# Fitting an antibody to the loops and helices of TdcF

The binder, an antibody Fv, covers a patch of the bacterial reactive intermediate deaminase TdcF where a loop rich in small residues runs into a largely acidic helix. A second loop and nearby arginines border the site. All structures and binding effects described here are computed, not measured.

Target sequence: MKREVVRVEPISTWLERWKAPASVVTCAGNMVFVSGLPPFDPATGEIAAGASIERQSELVMEQLKLCLVTAGASLDSVMKCNVFCTSAKHFATFNAVYARYFPKDPPTRIFVCIPEWTGPFDVEIDCIAMV

Starting design: VH: EVQLVQSGAEVKKPGASVKVSCKASGYNFEYSAMYWVRQAPGQGLEWIGEINVYSDKANFNEKFKSRATLTVDTSTSTAYLELSSLRSEDTAVYYCARAYDDGYWGQGTLVTVSS VL: DIQMTQSPSSLSASVGDRVTITCKASQNIDFSLAWFQQKPGKAPKGLIRSADHLLSGVPSRFSGSGSGTDFTLTISSLQPEDFATYYCQQDWSVPRTFGQGTKVEIK

Modelled complex:
């Protein structure tokens, strides 16, 4: 079974500019793996530094959706999401946004808080999906 | 409490420059970005540009790109807009606003350009 | 540049009226639309982000809807303090342009 890299523009270019050693999407067989990504501003390709948790959540969810669609999957085919944040205080706000993308039968999920990371943002999500 | 406090009103002659300051408090300035917007008397809002504090990168409305400079001083949590080669049509109130968070605007700085 | 066109440019209404303001983008901006209120002599105040998301502290009589190119701000029951000018703004692309404004006057 051959692993393939799927480019998702403009995100793949933005991630390379940020010098992250990661592919945006990889696929093998009917499985799709989507990287955790910072909340990029689609107008500029910069991280939306200082955005509200609601706005950061919207950006990462829209990026997730674009990656899935580009790989031939959809939000309905997501099996697992991993969610990372900088504080447990963000849980309610993030969930309100997240529920808009998974209104029925949401995928399995973990929500984990970490003390710090290397960029100016507060929320990150990755996922595994099937085609 | 998030606050954006701007420098006081300025009167300038055509051809001069003006530098408006915007001091931020109550949040992590280094992990933020700032919008600049102006409003001529009786007119609507016009977006000038933005600066991303963490990267020191600016993006501009092309109309202003040749005359506007956006800078930050992280040691004082202050953003600056400098506009050069002033004309009478640059008479406006100039606002800073916290990028990506629409609830936090400075009080405005009136810049009057007259001969 | 993306042009934002508001309708109407002004309106008069009575306290308690339902007020509707529209904003049309010159190209698709998905949900990247904010609404602002500005009272005379004051800085603008954000009301709604992402087309339909009410900002903290904004009264629930304000609501937003729409996607793509056509967006609406609704005030369900106009109050005396709602006398103001309302602006839409897109943040889909740079420059992040504003509509020309809609002045709401109380009869």
């Amino acid at each position: 079974m051959k692993r393939e890299v799927v480019r998702v523009e403009p995100i793949s270019t933005w991630l390379e500019r940020w010098k992250a050693p990661a592919s945006v999407v990889t696929c093998a067989g009917n499985m799709v793996f989507v990287s955790g990504l910072p909340p990029f501003d689609p107008a500029t390709g910069e991280i939306a530094a200082g955005a509200s948790i609601e706005r950061q959540s919207e950006l990462v969810m829209e990026q997730l959706k674009l990656c899935l669609v580009t790989a031939g999957a959809s939000l309905d085919s997501v099996m697992k999401c991993n969610v990372f944040c900088t504080s447990a205080k963000h849980f309610a706000t993030f969930n309100a946004v997240y529920a808009r993308y998974f209104p029925k039968d949401p995928p399995t999920r973990i929500f984990v808080c970490i003390p710090e990371w290397t960029g100016p943002f507060d929320v990150e999500i990755d996922c595994i999906a099937m085609v | 409490e998030v606050q954006l406090v701007q420098s006081g009103a300025e009167v300038k002659k055509p051809g001069a420059s003006v530098k408006v300051s915007c001091k931020a408090s109550g949040y992590n300035f280094e992990y933020s970005a700032m919008y600049w917007v102006r409003q001529a008397p009786g007119q609507g809002l016009e977006w000038i540009g933005e600066i991303n504090v963490y990267s020191d990168k600016a993006n501009f409305n092309e109309k202003f790109k040749s005359r506007a400079t956006l800078t930050v001083d992280t040691s004082t949590s202050t953003a600056y807009l400098e506009l050069s080669s002033l004309r009478s049509e640059d008479t406006a109130v100039y606002y800073c606003a916290r990028a990506y968070d629409d609830g936090y605007w400075g009080q405005g700085t009136l810049v009057t350009v007259s001969s | 540049d993306i042009q934002m066109t508001q309708s109407p440019s002004s309106l008069s209404a009575s306290v308690g009226d339902r007020v509707t303001i529209t904003c049309k983008a010159s190209q698709n901006i998905d949900f990247s639309l904010a609404w602002f209120q500005q009272k005379p002599g004051k800085a603008p105040k954000g009301l709604i982000r992402s087309a339909d998301h009410l900002l903290s502290g904004v009264p629930s009589r304000f609501s937003g809807s729409g996607s793509g190119t056509d967006f609406t701000l609704t005030i369900s029951s106009l109050q005396p303090e709602d006398f103001a000018t309302y602006y839409c703004q897109q943040d889909w692309s740079v420059p992040r342009t504003f509509g020309q404004g809609t002045k709401v006057e109380i009869k």

Numbering is sequential along each chain, not by an antibody scheme. Binder residues carry VH or VL; all others belong to the target. Each step is compared with the current lead, initially the starting design.

## Step 1: VL D30K

VL Asp30, in CDR-L1, makes no steady target contact. What happens to predicted affinity when D30K is introduced?

Result: Predicted affinity rises sharply, and this becomes the current lead. VL Lys30 packs against Glu62 and forms a salt bridge with it, while VL Phe31 gains contacts with Glu58 and Arg100. A positive charge probably suits this acidic helix better than a negative one.

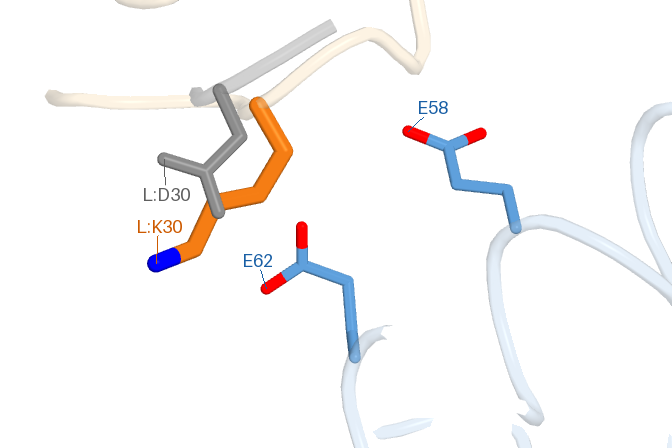
VL D30K near Glu58 and Glu62, with the old binder overlaid on the new pose, the old side chain gray, the new one orange and target residues blue. The close-ups each come from a single predicted structure, whose polar contacts are dashed; the discussion ignores those that don't recur across predictions.

## Step 2: VH S55G

VH Ser55, in CDR-H2, hydrogen-bonds to Glu46. How does S55G change predicted affinity?

Result: It probably lowers it greatly. Glycine makes no steady contact, having no hydroxyl to offer the carboxylate, and may also loosen the binder's loop.

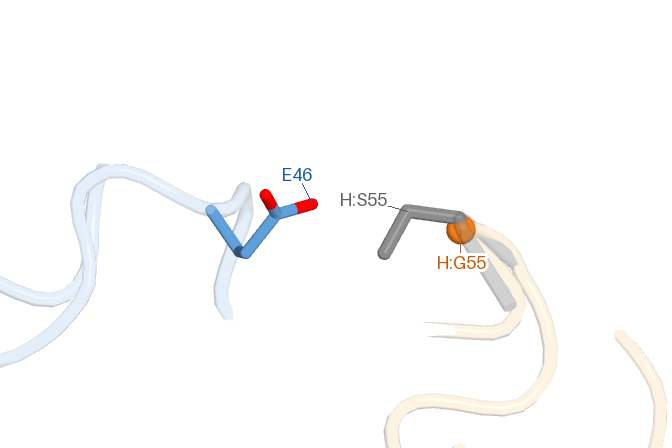
VH S55G beside Glu46.

## Step 3: VL R96Y

VL Arg96, in CDR-L3, forms a salt bridge with Asp41 and lies near the like-charged Arg55. Does R96Y help, hurt or leave binding alone?

Result: It is predicted to hurt badly. No reliable pose emerges, so new contacts are unknown. Pairing with Asp41 plausibly outweighs any repulsion from Arg55.

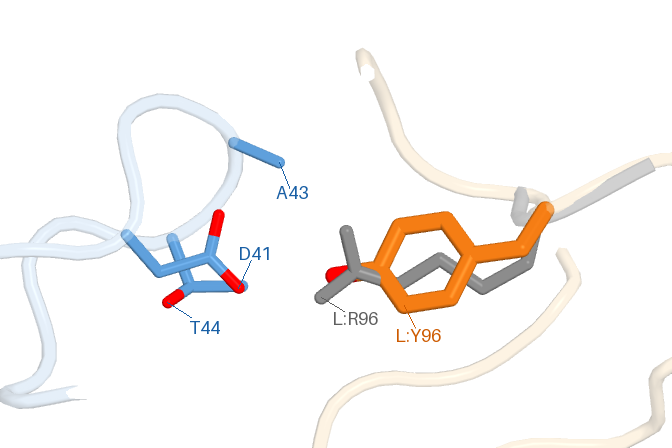
VL R96Y overlaid on the earlier design's pose, with Asp41, Ala43 and Thr44.

## Step 4: VL F31D + S93L

VL Phe31, in CDR-L1, packs against Arg100 and hydrogen-bonds to Glu58 through its backbone. VL Ser93, in CDR-L3, only grazes Ala43. Does F31D + S93L make the association less stable?

Result: Yes, the modelled association becomes much less stable. VL Asp31 has no steady contact, VL Leu93 still only grazes Ala43, and the VL Lys30 salt bridge disappears. A carboxylate beside the acidic helix is a plausible cause, but neither change is tested alone.

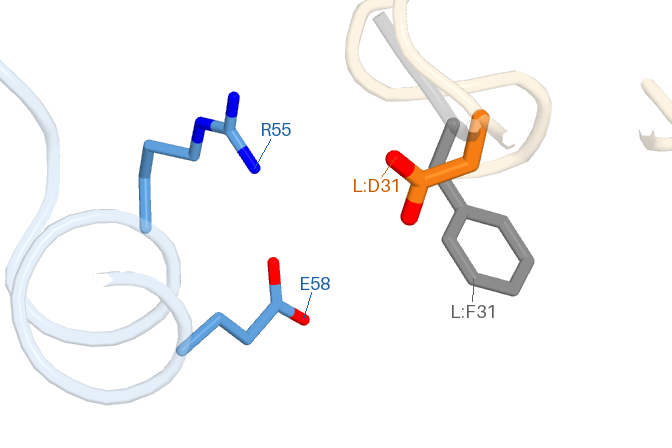
VL F31D near Arg55 and Glu58, with the old binder overlaid on the new pose.

## Step 5: VH S55K

The current lead retains VH Ser55 and its hydrogen bond to Glu46. Is S55K bad news for binding?

Result: Yes, predicted binding suffers heavily. Despite its complementary charge, lysine scarcely reaches Glu46. Together with glycine, this suggests the position needs a short, well-placed hydrogen-bond donor.

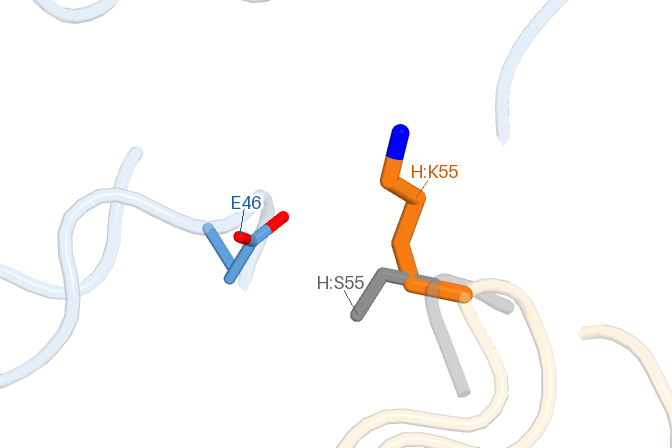
VH S55K beside Glu46.

## Step 6: VH Y100T

VH Tyr100, in CDR-H3, hydrogen-bonds to Asp41, packs against Asp41, Ala48 and Ala51, and shares a backbone hydrogen bond with Ser52. What happens to predicted affinity with Y100T?

Result: Predicted affinity falls. Threonine holds no steady contact; it has a hydroxyl but is probably too short to deliver it.

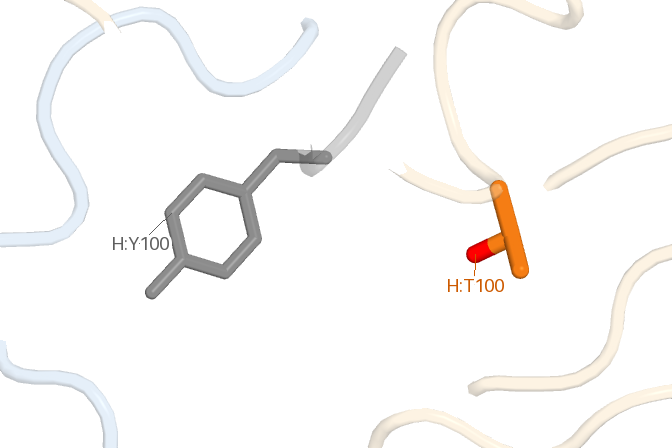
VH Y100T, with the old binder overlaid on the new pose and no target residue close enough to draw.

## Step 7: VH Y100L

VH Tyr100 again starts with its ring against Asp41, Ala48 and Ala51. How does Y100L change predicted affinity?

Result: It probably lowers it greatly. Leucine also lacks steady contacts, so hydrophobicity alone seems insufficient. The contacts do not explain why it fares worse than threonine.

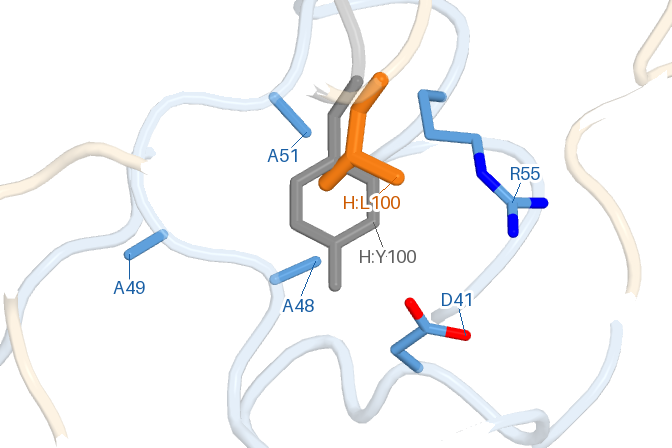
VH Y100L with Asp41, Ala48, Ala49, Ala51 and Arg55.

## Step 8: VH Y100F

VH Tyr100 meets the target loop with both its ring and its hydroxyl. Is Y100F helpful, harmful or neutral?

Result: It is predicted to be harmful. Phenylalanine packs against Ala48, Ala51 and Arg55 but loses the hydrogen bonds to Asp41 and Ser52. The ring appears to supply the packing, and the hydroxyl a useful link to Asp41.

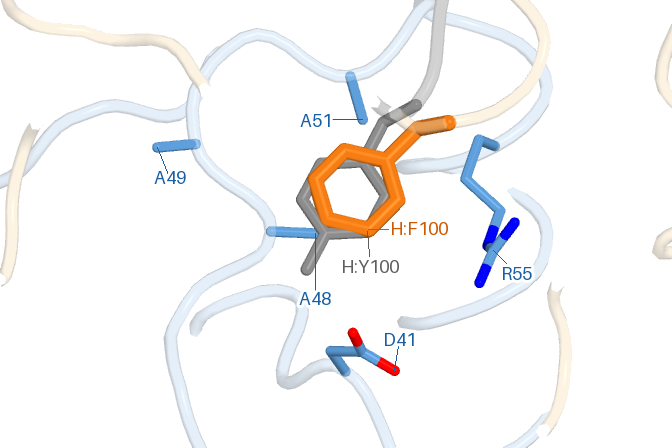
VH Y100F with Asp41, Ala48, Ala49, Ala51 and Arg55.

## Step 9: VL K30G

VL Lys30 packs against Glu62 and pairs with its charge. Does K30G destabilize the association?

Result: Yes, the modelled association is far less stable. Glycine has no steady contact, and VL Phe31 loses its hold on Glu58 and Arg100. This suggests that the gain in step 1 depends on lysine itself, beyond removing aspartate.

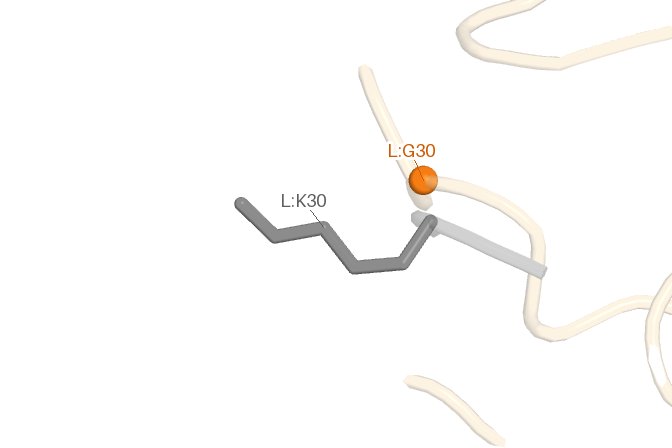
VL K30G, with the old binder overlaid on the new pose and no target residue close enough to draw.

## Step 10: VH S32A

VH Ser32, in CDR-H1, lightly brushes Ala49 and Gly50. Does S32A spell trouble for binding?

Result: Yes, predicted binding suffers greatly. Alanine brushes the same residues, so these contacts do not explain the loss. The serine hydroxyl may help shape the binder's own loop.

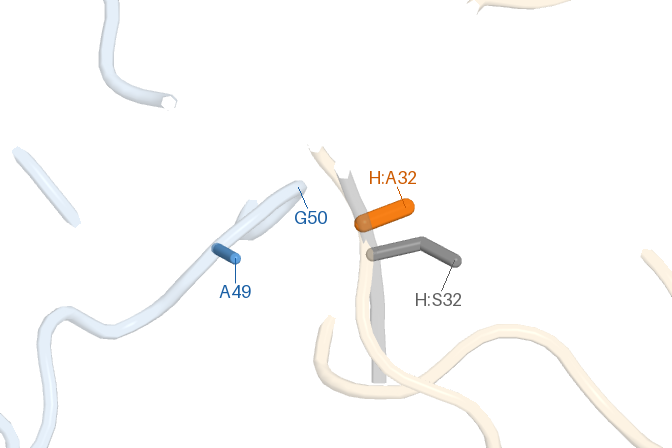
VH S32A beside Ala49 and Gly50.

## Step 11: VH Y100F + VL F31Y

VH Tyr100 packs on the loop and hydrogen-bonds to Asp41 and Ser52, while VL Phe31 contacts Glu58 and Arg100. What happens to predicted affinity when both changes are introduced?

Result: Predicted affinity falls. VH Phe100 packs against Asp41, Ala48, Ala51 and Arg55 without hydrogen bonding, and VL Tyr31 packs against Glu58 and Arg100. The outcome resembles VH Y100F alone, so VL F31Y offers no evident rescue.

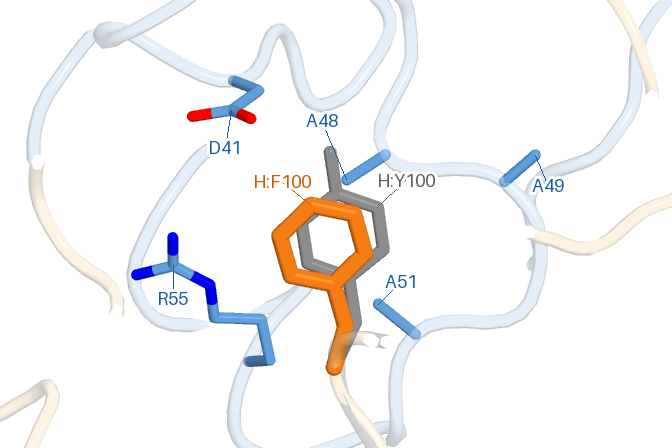
VH Y100F with Asp41, Ala48, Ala49, Ala51 and Arg55.

## Step 12: VH Y31R

VH Tyr31, in CDR-H1, packs against Gly119 and Pro120 and shares a backbone hydrogen bond with Gly50. How does Y31R change predicted affinity?

Result: It probably raises it, and the change joins VL D30K in the current lead. Arginine keeps the Gly50 and Pro120 contacts and adds a hydrogen bond to the Gly119 backbone. Its guanidinium group likely suits an exposed carbonyl there.

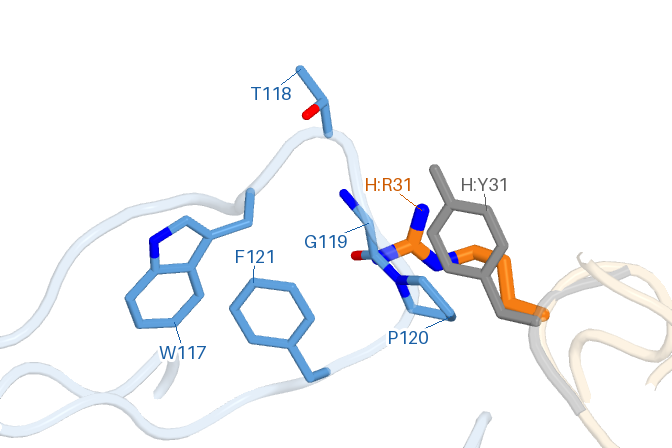
VH Y31R beside the loop from Trp117 to Phe121.

## Step 13: VH S32L

VH Ser32 sits at the fringe of Ala49 and Gly50. Does S32L help, hurt or make no difference?

Result: It is predicted to hurt severely, and no dependable pose is found. Leucine may crowd the site, but since alanine also fares badly, the missing hydroxyl may matter as well.

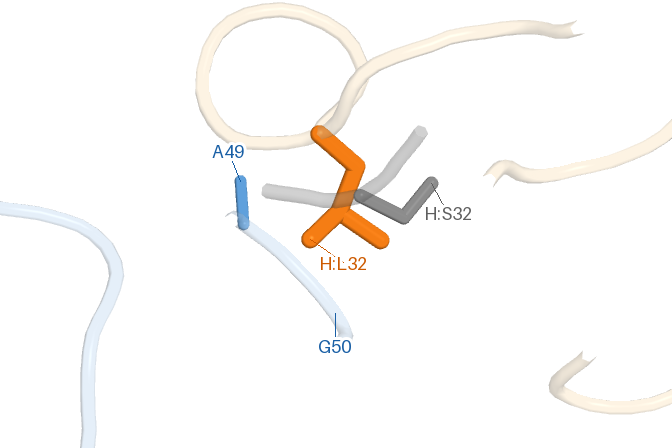
VH S32L with Ala49 and Gly50.

## Step 14: VH R31K

VH Arg31 hydrogen-bonds to the backbones of Gly50 and Gly119 and packs against Pro120. Does R31K make the association less stable?

Result: Yes, predicted stability drops. Lysine keeps the Gly50 and Pro120 contacts but, like tyrosine, makes no bond to Gly119. Arginine's reach and geometry therefore seem to count for more than charge alone.

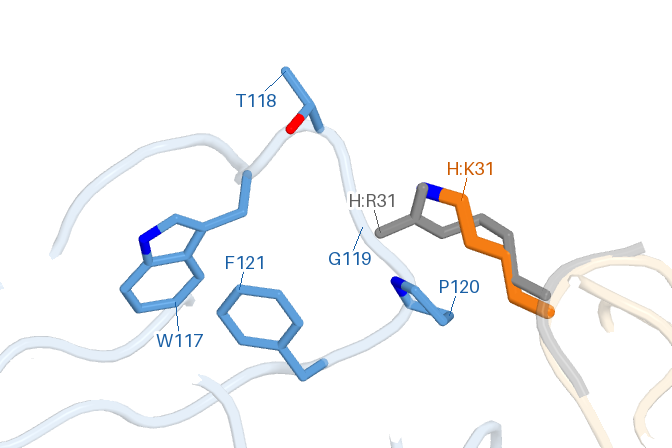
VH R31K beside the loop from Trp117 to Phe121.

## Step 15: VL S32Y + H53R

VL Ser32, in CDR-L1, hydrogen-bonds to Arg55 and Glu58. VL His53, in CDR-L2, packs against and hydrogen-bonds to Glu54. Is S32Y + H53R bad news for binding?

Result: No, predicted binding improves, and both changes enter the current lead. VL Tyr32 trades hydrogen bonds for packing against Pro42 and Leu59. VL Arg53 forms a salt bridge with Glu54 and packs against it and Arg100, despite the latter's like charge. Nonpolar packing and charge pairing could both contribute, and their shares are unknown. The backbone bond from VH Tyr100 to Ser52 is lost, so it appears dispensable.

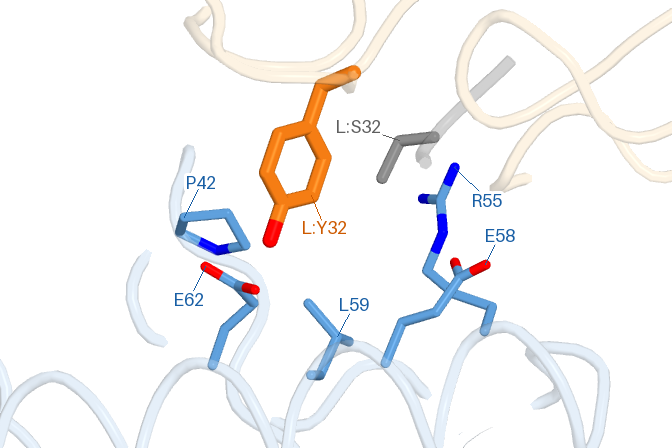
VL S32Y with Pro42, Arg55, Glu58, Leu59 and Glu62.

## Step 16: VL R53Y

VL Arg53 pairs with Glu54 and packs against both Glu54 and Arg100. What happens to predicted affinity with R53Y?

Result: Predicted affinity falls. Tyrosine packs against Glu54 only. The salt bridge and extra packing apparently outweigh the cost of placing a positive charge near Arg100.

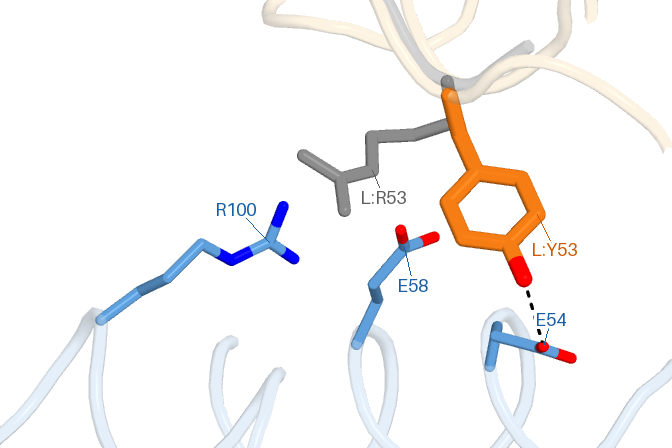
VL R53Y with Glu54, Glu58 and Arg100.

## Step 17: VH D102W + VL Y32V

VH Asp102, in CDR-H3, has no steady target contact, while VL Tyr32 packs against Pro42 and Leu59. How does the pair of changes affect predicted affinity?

Result: It probably lowers it greatly. VH Trp102 finds no steady contact, and VL Val32 only grazes Arg55. The VH Tyr100 hydrogen bond to Asp41 and the VL Asp91 salt bridge with Arg55 also vanish. Valine may be too short, or tryptophan may disturb the binder's loop; this step cannot separate the two.

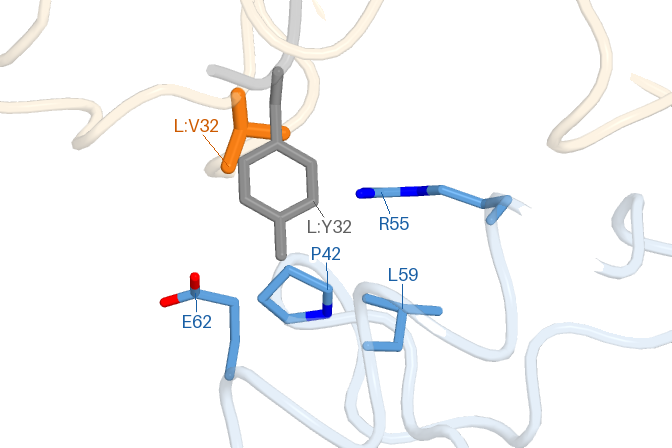
VL Y32V with Pro42, Arg55, Leu59 and Glu62.

## What this target wants from a binder

The best design comes from step 15 and carries VH Y31R with VL D30K + S32Y + H53R. Its modelled interface is confident, and it is predicted to bind far better than the starting design.

Final design: VH: EVQLVQSGAEVKKPGASVKVSCKASGYNFERSAMYWVRQAPGQGLEWIGEINVYSDKANFNEKFKSRATLTVDTSTSTAYLELSSLRSEDTAVYYCARAYDDGYWGQGTLVTVSS VL: DIQMTQSPSSLSASVGDRVTITCKASQNIKFYLAWFQQKPGKAPKGLIRSADRLLSGVPSRFSGSGSGTDFTLTISSLQPEDFATYYCQQDWSVPRTFGQGTKVEIK

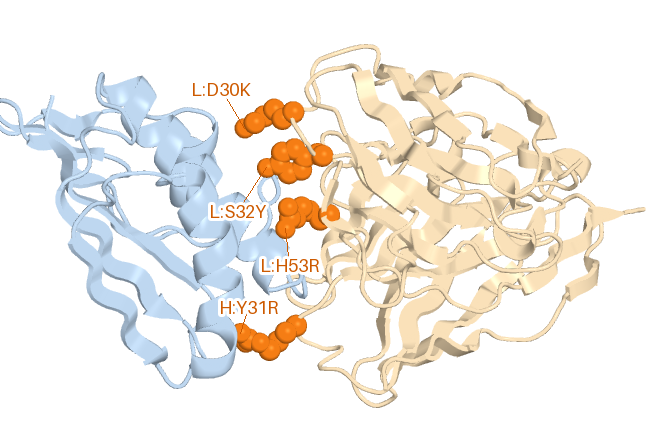
The final complex, with the target pale blue, the binder pale orange and side chains that differ from the start as orange spheres.

Along the helix, the predictions favor long, positive side chains: VL Lys30 for Glu62 and VL Arg53 for Glu54. The framework residue VL Arg49 also pairs with Glu54 and Glu58, and VL Asp91 with Arg55, though neither is varied. Aromatic rings at VL 31 and VL 32 pack against the helix and Pro42, with support only from paired changes.

At the loops, the predictions favor precise polar partners. Asp41 takes a salt bridge from VL Arg96 and a hydrogen bond from VH Tyr100, whose ring rests on Ala48 and Ala51. Glu46 suits the short hydroxyl of VH Ser55, and the Gly119 backbone suits VH Arg31. VH Ser32 is best kept, although its role is unexplained.

The predictions argue against aspartate or glycine at VL 30, tyrosine in place of arginine at VL 53 or VL 96, and giving up the ring or hydroxyl at VH 100. They also discourage adding lysine merely because an acidic residue is near: charge seems to pay only where the side chain can meet its partner.